Reading the interface of a minibinder for a bacterial Fic protein

The target is the bacterial protein Fic (filamentation induced by cAMP), or possibly one domain of it. Its binding site is a largely helical surface where hydrophobic side chains lie among charged and polar ones.

Target sequence: MHLLNGIRGDNPDWYLWIKFFLECCERMTSKLIEKMKNAEQLAKECLSKCRLDTEKKVWMYTFQKTYCKVSDFDSSIGSTITVRKALNSLSDKGLLFVDKEVKRNRIYRNYDLLRILQN

The starting minibinder has 81 residues: MSMKEAVKMFLKSFKYLSKNPGFSAEVAVKWPGSEKKYKEYKEFKKNAEELLKASRALIKFIEEGKFEEFLKEFEKELKKL

Folding the sequences together gives this model.
């Protein structure tokens, strides 16, 4: 690579620059992996708080689609009525957040996951 | 891990993450119809873990005085891309 040939001919500042670059990669990936581990742990902890299979399925879907509404759910997860009850149950448990003033097309948010990803 | 292995792992995983800078947090669950997203998450996670491992190994190598060996291997592996 032509850039590497020029770098080798220059001075010791390239050692420090490349070391700094590698350290940045290490820190960024370390933080990224921590975010992934925290998201995995959050998913597992919800399963311990949910008694109903539908609640567990709905919760795990919010890891695919962090902002969701009843119409976003595939029929294999449950009927519209069952999904709505699960979303509201999860919201009452503090696992999802919803604007209670909105009566139609409510958007449910997995806020704890959003906080982990935004760090 | 050898210098060659670390450089190779670094370049491969760095390239992947440059093209795929974020992940979907479909972390613990396989759903019917979600197999593609779960596979993508696992691939992203593997590449993040490999980049971390390779970055740490390369930092250690150059701190041990192997900077010229690093540059030689880096150039060699980069030509393969």
């Amino acid at each position: 690579m032509h850039l590497l040939n020029g770098i080798r001919g220059d001075n010791p500042d390239w050692y420090l620059w490349i070391k700094f670059f590698l350290e940045c990669c290490e820190r960024m990936t370390s933080k990224l992996i921590e975010k992934m581990k925290n998201a995995e742990q959050l998913a597992k902890e919800c399963l311990s708080k949910c008694r109903l299979d539908t609640e567990k399925k709905v919760w795990m879907y919010t890891f695919q689609k962090t902002y969701c509404k009843v119409s976003d759910f595939d029929s294999s997860i449950g009927s519209t009525i069952t999904v709505r009850k699960a979303l509201n149950s999860l919201s009452d448990k503090g696992l999802l957040f919803v604007d209670k003033e909105v009566k139609r097309n409510r958007i449910y948010r997995n806020y704890d996951l959003l906080r982990i990803l935004q760090n | 891990m050898s210098m060659k292995e670390a450089v190779k792992m670094f370049l491969k995983s760095f390239k992947y993450l440059s093209k795929n800078p974020g992940f979907s947090a479909e972390v613990a669950v396989k759903w019917p119809g979600s197999e593609k997203k779960y596979k993508e998450y696992k691939e992203f996670k593997k590449n993040a873990e490999e980049l971390l491992k390779a970055s740490r190994a390369l930092i250690k190598f150059i701190e041990e005085g192997k900077f010229e060996e690093f540059l030689k291997e880096f150039e060699k592996e980069l030509k393969k891309l």

Every structure and binding outcome here is computed, and none is measured. Each design makes replacements in the best design so far, and a numbered "position" always belongs to the binder.

The first design takes Y to R at position 41 and L to T at position 52, both in helix 3. The tyrosine touches target M36 and hydrogen-bonds to E40, while the leucine lies against target E26, S30 and I33. Do these replacements reduce affinity for the target?

Prediction: No, computed affinity seems steady, and the starting design stays. Binder R41 keeps target M36 and forms a salt bridge with E40, while binder T52 exchanges the leucine's packing for a hydrogen bond to target T29. The gains and losses may cancel.

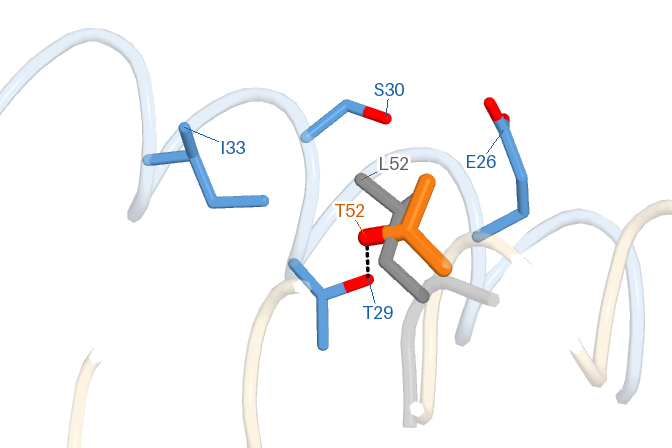
L to T at position 52, with the old side chain gray, the new one orange, and target E26, T29, S30 and I33 blue. The close-ups each come from a single predicted structure, whose polar contacts are dashed; the text follows the consensus of the predictions, so the two can differ.

Next come W to I at position 31 and G to T at position 33, in the loop after helix 2. The tryptophan rests on target K56, K57 and M60, and the glycine has no lasting contact. How would you characterise the effect on binding?

Prediction: Favourable. Modelled binding improves, making this the best design so far. The binder shifts, and its I31 settles among target A39, E40, M60 and F63, with a backbone hydrogen bond to Q64. Binder T33 meets target M60, and binder V29 gains target A39, L113 and L117. The loop may now fit this largely hydrophobic patch better, though neither replacement can be credited alone.

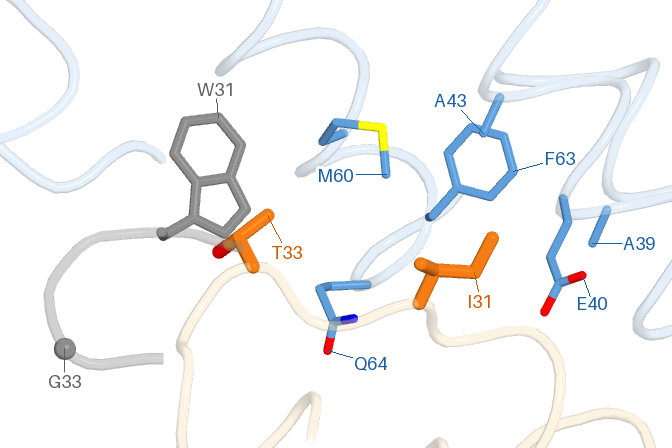
W to I at position 31 and G to T at position 33 near target A39, E40, M60, F63 and Q64, with the old binder laid onto the new pose.

Consider F to Y at position 10, K to R at position 30 and F to E at position 67. The first, in helix 1, touches target F21, L22 and C25; the loop lysine meets target Q64; the third, in helix 4, covers target W14, Y15 and I18. Can you tell if binding is compromised?

Prediction: No, binding is predicted to be intact, and the replacements are not kept. Binder R30 adds hydrogen bonds to target T66 and the Q64 backbone, but position 10 loses target F21 and C25, and position 67 loses target I18. New polar contacts may offset the lost packing.

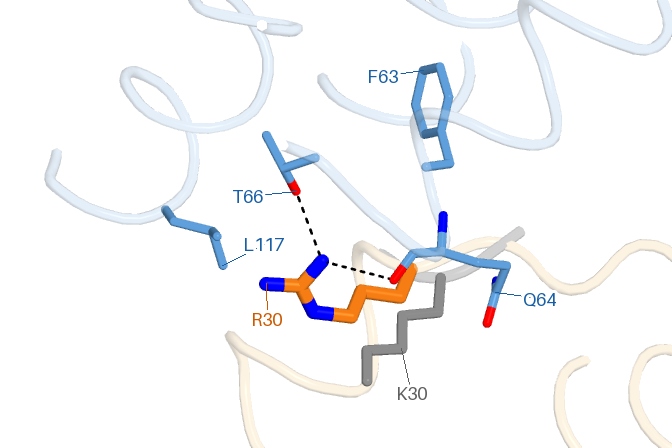
K to R at position 30, beside target F63, Q64, T66 and L117.

Now take T to I at position 33, which touches target M60, and L to M at position 52, which touches target E26, S30 and I33. In your view, is this a gain or a loss for binding?

Prediction: Seemingly neither; the computed result is a wash, and both are set aside. The isoleucine adds target Y61, while the methionine lets go of target E26, perhaps an even trade.

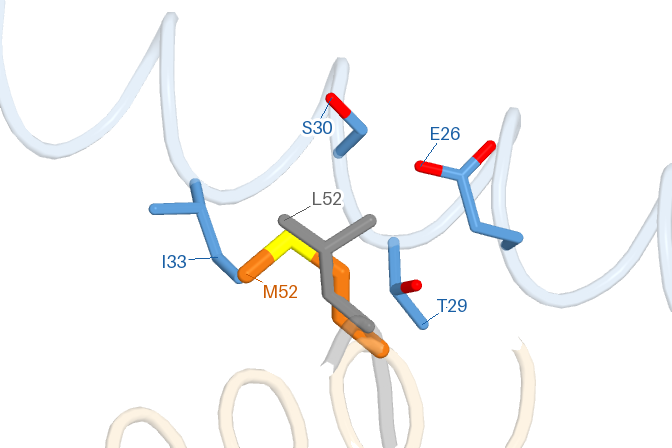
L to M at position 52, beside target E26, T29, S30 and I33.

Another design combines K to Q at position 30, L to R at position 52 and S to Y at position 55. The lysine contacts target Q64, with a backbone hydrogen bond. In helix 3, the leucine spans target E26, S30 and I33, and the serine meets target E26. Will the target be bound less tightly?

Prediction: No, it is expected to be held about as tightly, and nothing is carried forward. Binder Y55 spreads over target L22, C25, E26 and T29, but binder F10 and F14 lose target C25, and position 30 loses its hydrogen bond. The tyrosine may partly take over surface that was already covered.

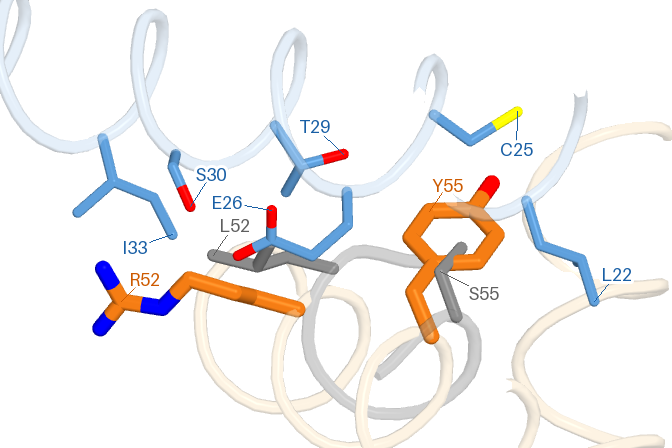
L to R at position 52 and S to Y at position 55, with target L22, C25, E26, T29, S30 and I33.

Helix 3 next receives F to Y at position 44, which lies on target L32 and M36, and I to L at position 62, which lies on target Y15 and K19. Does this reduce affinity?

Prediction: No, modelled affinity seems steady, and the pair is not adopted. Both positions keep their partners, and the leucine also reaches target L22. Such conservative replacements probably present much the same surface.

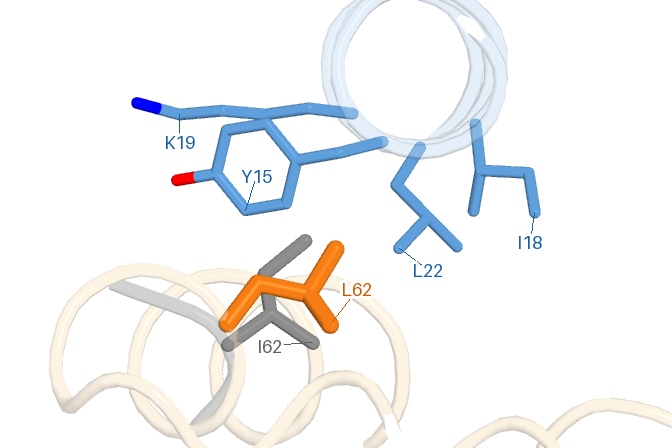
I to L at position 62, with target Y15, I18, K19 and L22.

T to I at position 33 returns, now with I to Y at position 59 in helix 3. The threonine touches target M60, and the old isoleucine touches target L22, E23 and E26. What is the effect on binding?

Prediction: Neutral. Computed binding is essentially unaltered, so the best design so far stands. Position 33 again adds target Y61, and the tyrosine exchanges target E26 for K19, apparently rearranging the packing without improving it.

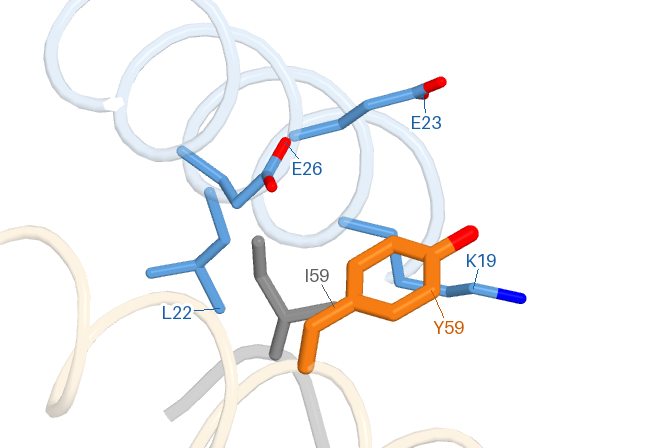
I to Y at position 59, with target K19, L22, E23 and E26.

Try R to H at position 56 and F to V at position 67. The arginine, in helix 3, forms a salt bridge with target E26, and the phenylalanine covers target W14, Y15 and I18. Is binding compromised?

Prediction: No, predicted binding is intact, though neither replacement is retained. The histidine hydrogen-bonds to target E26, and the valine keeps only target Y15. This suggests that neither the salt bridge nor the large ring is essential.

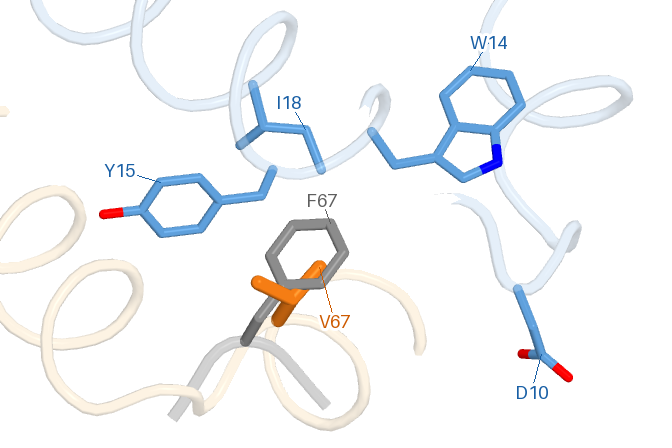
F to V at position 67, near target D10, W14, Y15 and I18.

Along helix 3 come A to P at position 48, I to V at position 59 and E to D at position 63. The alanine touches target I33, the isoleucine meets target L22, E23 and E26, and the glutamate pairs with target K19 close to the like-charged E23. Would you call this a gain or a loss?

Prediction: Seemingly a loss in modelled binding, and the design is dropped. The aspartate keeps the salt bridge, the valine loses target E26, and binder V29 leaves target A39, L113 and L117. Proline adds target L32, but it lacks a backbone NH and may strain the helix. Its share of the loss is not isolated.

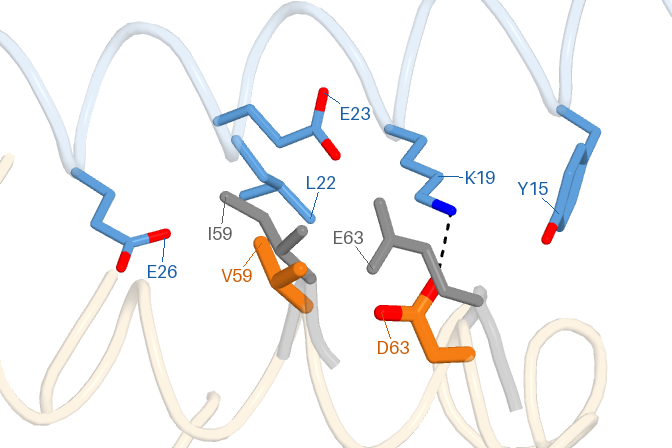
I to V at position 59 and E to D at position 63, with target Y15, K19, L22, E23 and E26.

The next design has E to M at position 49, I to V at position 62 and F to L at position 67. The glutamate, in helix 3, touches target I33; the isoleucine, target Y15 and K19; the phenylalanine, target W14, Y15 and I18. Will the target be held less tightly?

Prediction: No, about equally tightly in the model, and none is kept. The methionine stays on target I33, while the smaller residues give up target K19 and W14. This end of the interface seems to tolerate trimming.

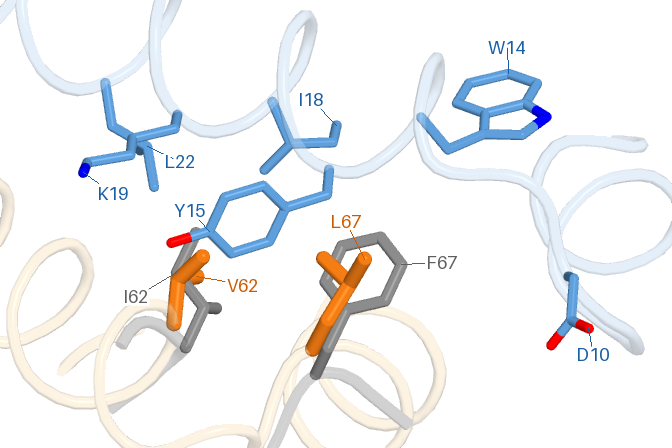
F to L at position 67 and I to V at position 62, near target W14, Y15, I18 and K19.

Now F to Y at position 44 is paired with A to L at position 48. The phenylalanine rests on target L32 and M36, and the alanine on target I33. Does the pair reduce affinity?

Prediction: No, computed affinity seems to increase, and this becomes the best design so far. Binder L48 reaches across target T29, L32 and I33, while binder Y44 only grazes its partners. Leucine plausibly fills hydrophobic space that alanine leaves open. The tyrosine's earlier appearance in a neutral design supports this reading, although leucine is never tested alone.

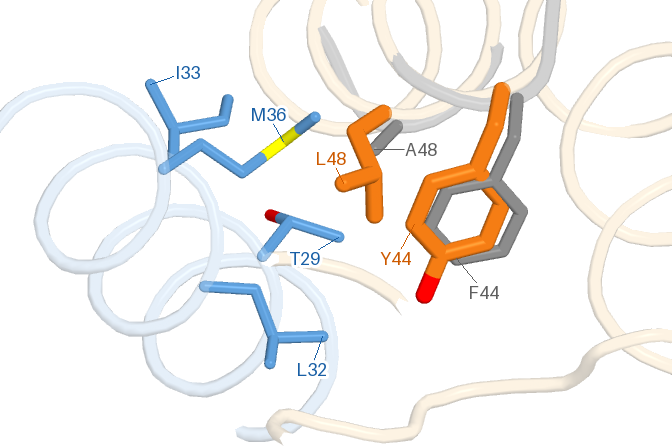
A to L at position 48 and F to Y at position 44, with target T29, L32, I33 and M36.

Take F to Y at position 14, in helix 1 against target F21 and C25, and R to F at position 56, which is salt-bridged to target E26. How would you describe the effect?

Prediction: Neutral. Expected binding hardly changes, and both are left behind. The tyrosine preserves the ring's contacts, while the new phenylalanine scarcely reaches target E26. Again that salt bridge appears dispensable.

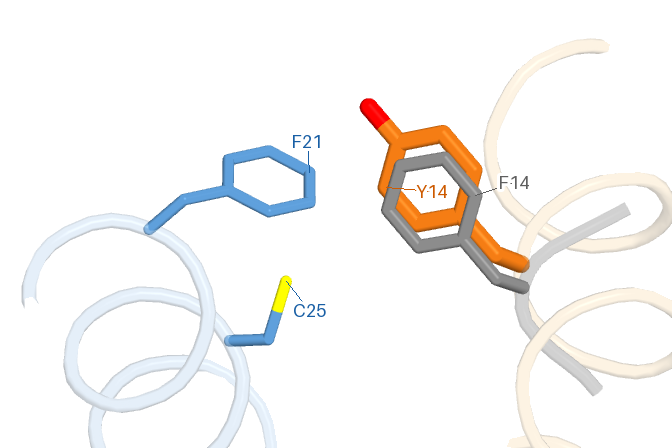
F to Y at position 14, against target F21 and C25.

Next are E to Q at position 49, which now just brushes target I33, and F to Y at position 70, in helix 4 against target I18. Do they compromise binding?

Prediction: No, modelled binding is intact, and the best design so far is unchanged. The glutamine remains marginal, the tyrosine loses steady contact, and binder F67 leaves target Y15 and I18. Binder L71 gains target W14 and Y15, which may compensate.

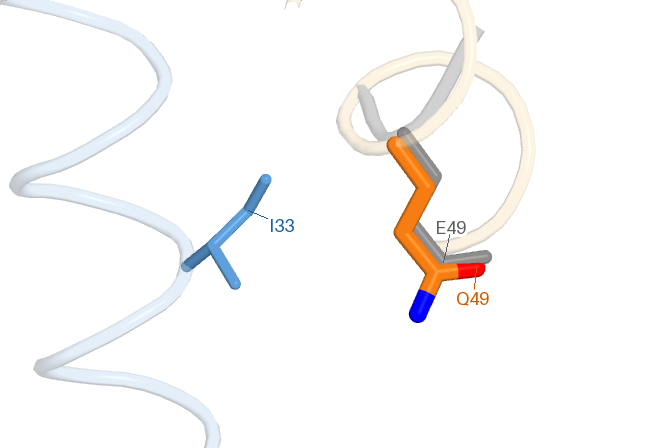
E to Q at position 49, near target I33.

Consider S to D at position 34, Y to R at position 41 and L to R at position 52. The loop serine has no regular partner, the tyrosine meets target M36 and E40, and the leucine meets target E26, S30 and I33. Is this a gain or a loss, in your view?

Prediction: Seemingly a gain in computed binding, and all three enter the best design so far. Binder R41 forms a salt bridge with target E40, binder R52 lies along target S30 and I33, and binder D34 makes no lasting contact. Binder I31 gains a hydrogen bond between its backbone and that of target F63. Charge pairing and a better seated loop may help, but each arginine has also appeared in a neutral design, so the credit stays with the combination.

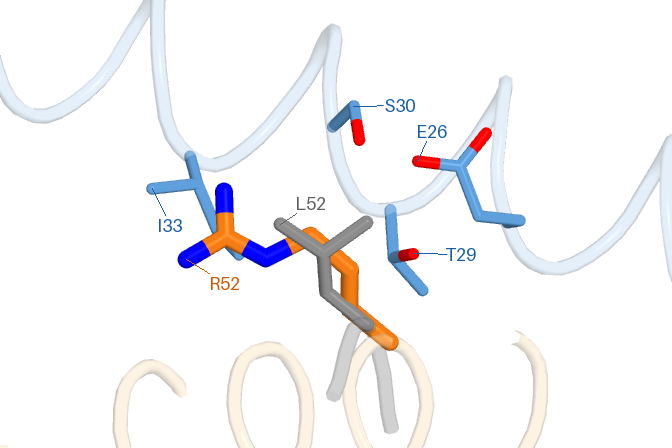
L to R at position 52, beside target E26, T29, S30 and I33.

The loop then takes P to T at position 32 and T to M at position 33. The proline grazes target Q64, to which the old threonine now hydrogen-bonds. Will the target be bound less tightly?

Prediction: Yes, less tightly in the model, and both are discarded. Binder T32 finds no steady partner, and binder M33 touches target M60 in place of the hydrogen bond. Losing that bond, the proline's rigidity or both could be responsible.

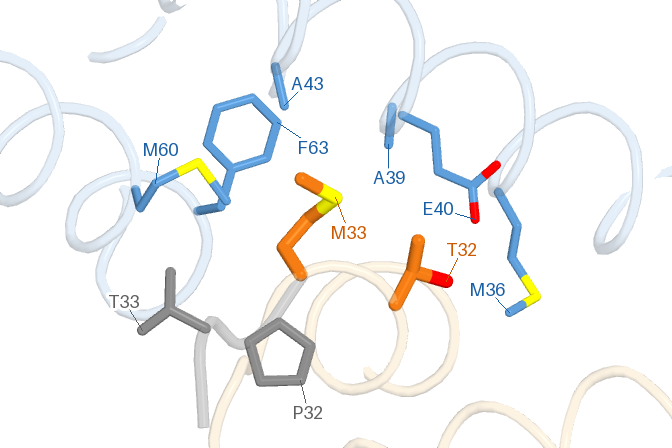
T to M at position 33 and P to T at position 32 near target M36, E40, M60 and F63, with the old binder laid onto the new pose.

Now come I to W at position 31 and R to V at position 41. The isoleucine nestles among target A39, E40 and F63, bonded to the F63 backbone, and the arginine engages target M36 and E40. Does this reduce affinity?

Prediction: Yes, predicted affinity seems to fall sharply, and the design is rejected. The tryptophan retains only target E40, the valine has no lasting contact, and binder V29 loses target L117. The ring is probably too bulky for this loop arrangement, but its cost cannot be separated from that of the missing salt bridge.

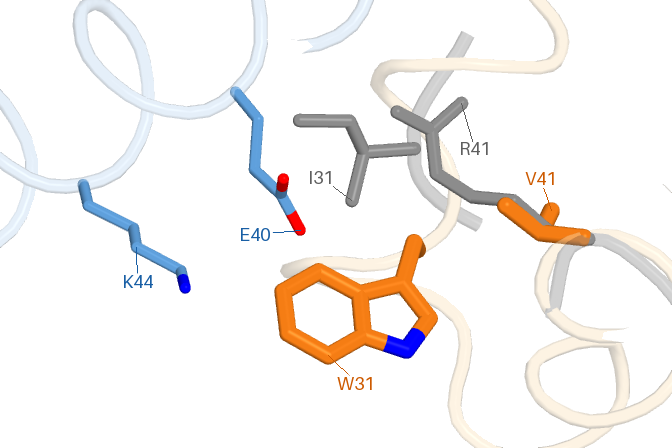
I to W at position 31 and R to V at position 41 near target E40 and K44, with the old binder laid onto the new pose.

Another design has V to I at position 29, R to T at position 41 and E to R at position 68. The valine, in helix 2, sits on target L113, I116 and L117; the arginine engages target M36 and E40; the glutamate, in helix 4, has no regular partner. What is the effect on binding?

Prediction: Unfavourable. Computed binding suffers, and none is kept. Position 29 leaves its hydrophobic cluster for target M36, the threonine loses the arginine's contacts, and binder R68 only skims target R8 and G9. Either of the first two changes could explain the decline.

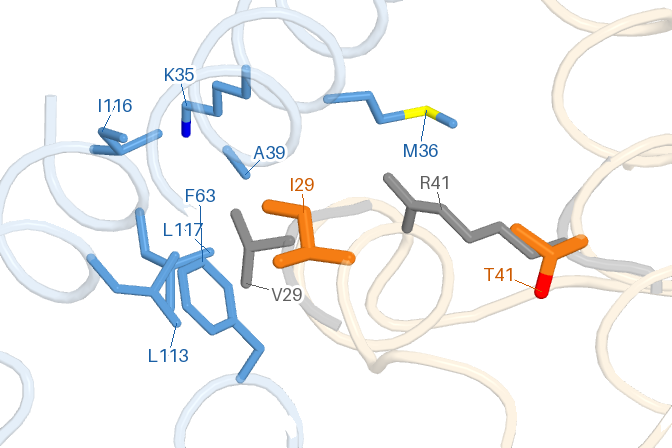
V to I at position 29 and R to T at position 41, with target M36, L113, I116 and L117.

Try F to W at position 23 and I to L at position 31. The phenylalanine, in the loop before helix 2, touches target M28 and L32, and the isoleucine touches target A39, E40 and F63. Can you tell if this compromises binding?

Prediction: Yes, modelled binding is compromised, and the pair is dropped. The tryptophan makes no steady contact, while the leucine keeps the backbone hydrogen bond but loses target A39. All these side chains are hydrophobic, so shape is the likelier problem.

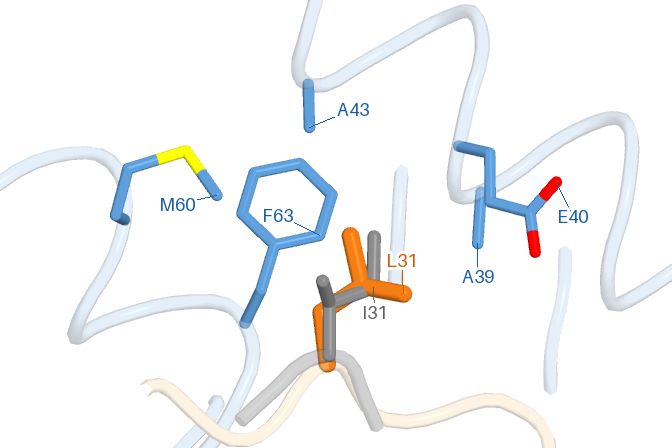
I to L at position 31, among target A39, E40, A43, M60 and F63.

Take T to E at position 33, which hydrogen-bonds to target Q64, and R to Y at position 41, which touches target M36 and forms a salt bridge with E40. Would you judge this a gain or a loss?

Prediction: Seemingly a loss in computed binding, so neither is adopted. The glutamate trades target Q64 for M60, the tyrosine offers target E40 a hydrogen bond in place of the salt bridge, and binder I31 loses its backbone bond to target F63. Weaker polar anchoring around the loop is a plausible cause.

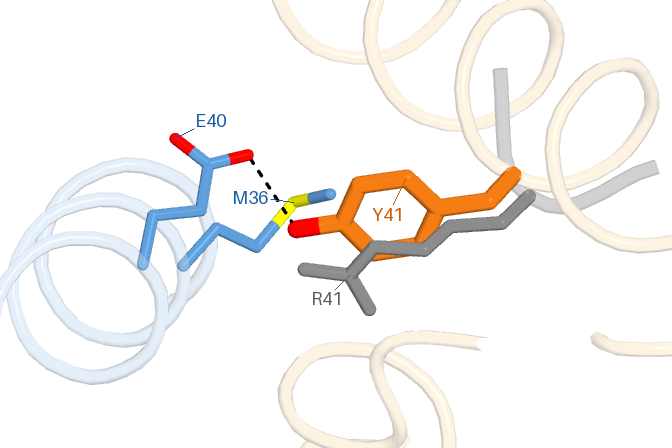
R to Y at position 41, with target M36 and E40.

The best design overall differs from the start by carrying I31, T33, D34, R41, Y44, L48 and R52. It is predicted to bind far better than the starting design, with a confidently modelled interface.

Final sequence: MSMKEAVKMFLKSFKYLSKNPGFSAEVAVKIPTDEKKYKERKEYKKNLEELRKASRALIKFIEEGKFEEFLKEFEKELKKL

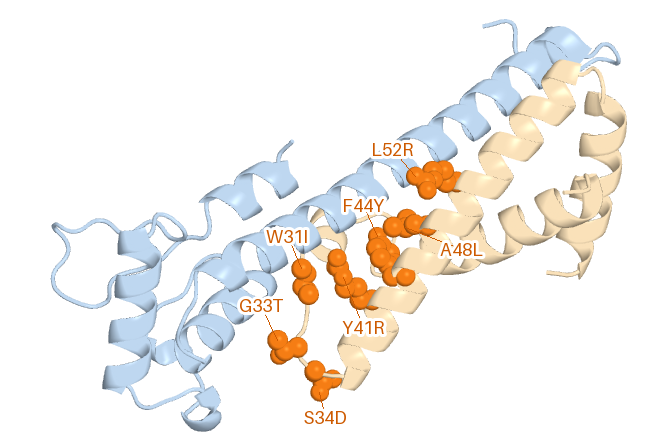
The whole final complex, with the target pale blue, the binder pale orange and side chains that differ from the start as orange spheres.

What does this target want from a binder? The predictions favour a closely fitted hydrophobic surface: phenylalanine at position 23 against target M28 and L32, valine at position 29 against target L113, I116 and L117, isoleucine at position 31 beside target A39 and F63, and leucine at position 48 across target T29, L32 and I33. Aromatic rings at positions 10 and 14 cover target F21 and C25. The favoured polar anchors are threonine at position 33 for target Q64, arginine at position 41 for target E40, and the loop's backbone bond to target F63.

Positions 49, 52, 56, 62 and 67 accept varied side chains with little predicted cost. The predictions discourage tryptophan at positions 23 and 31, short side chains at position 41, proline within helix 3, and changes that unseat positions 29 to 33. Because the replacements come in groups, these preferences are firmest for the combinations in which they appear.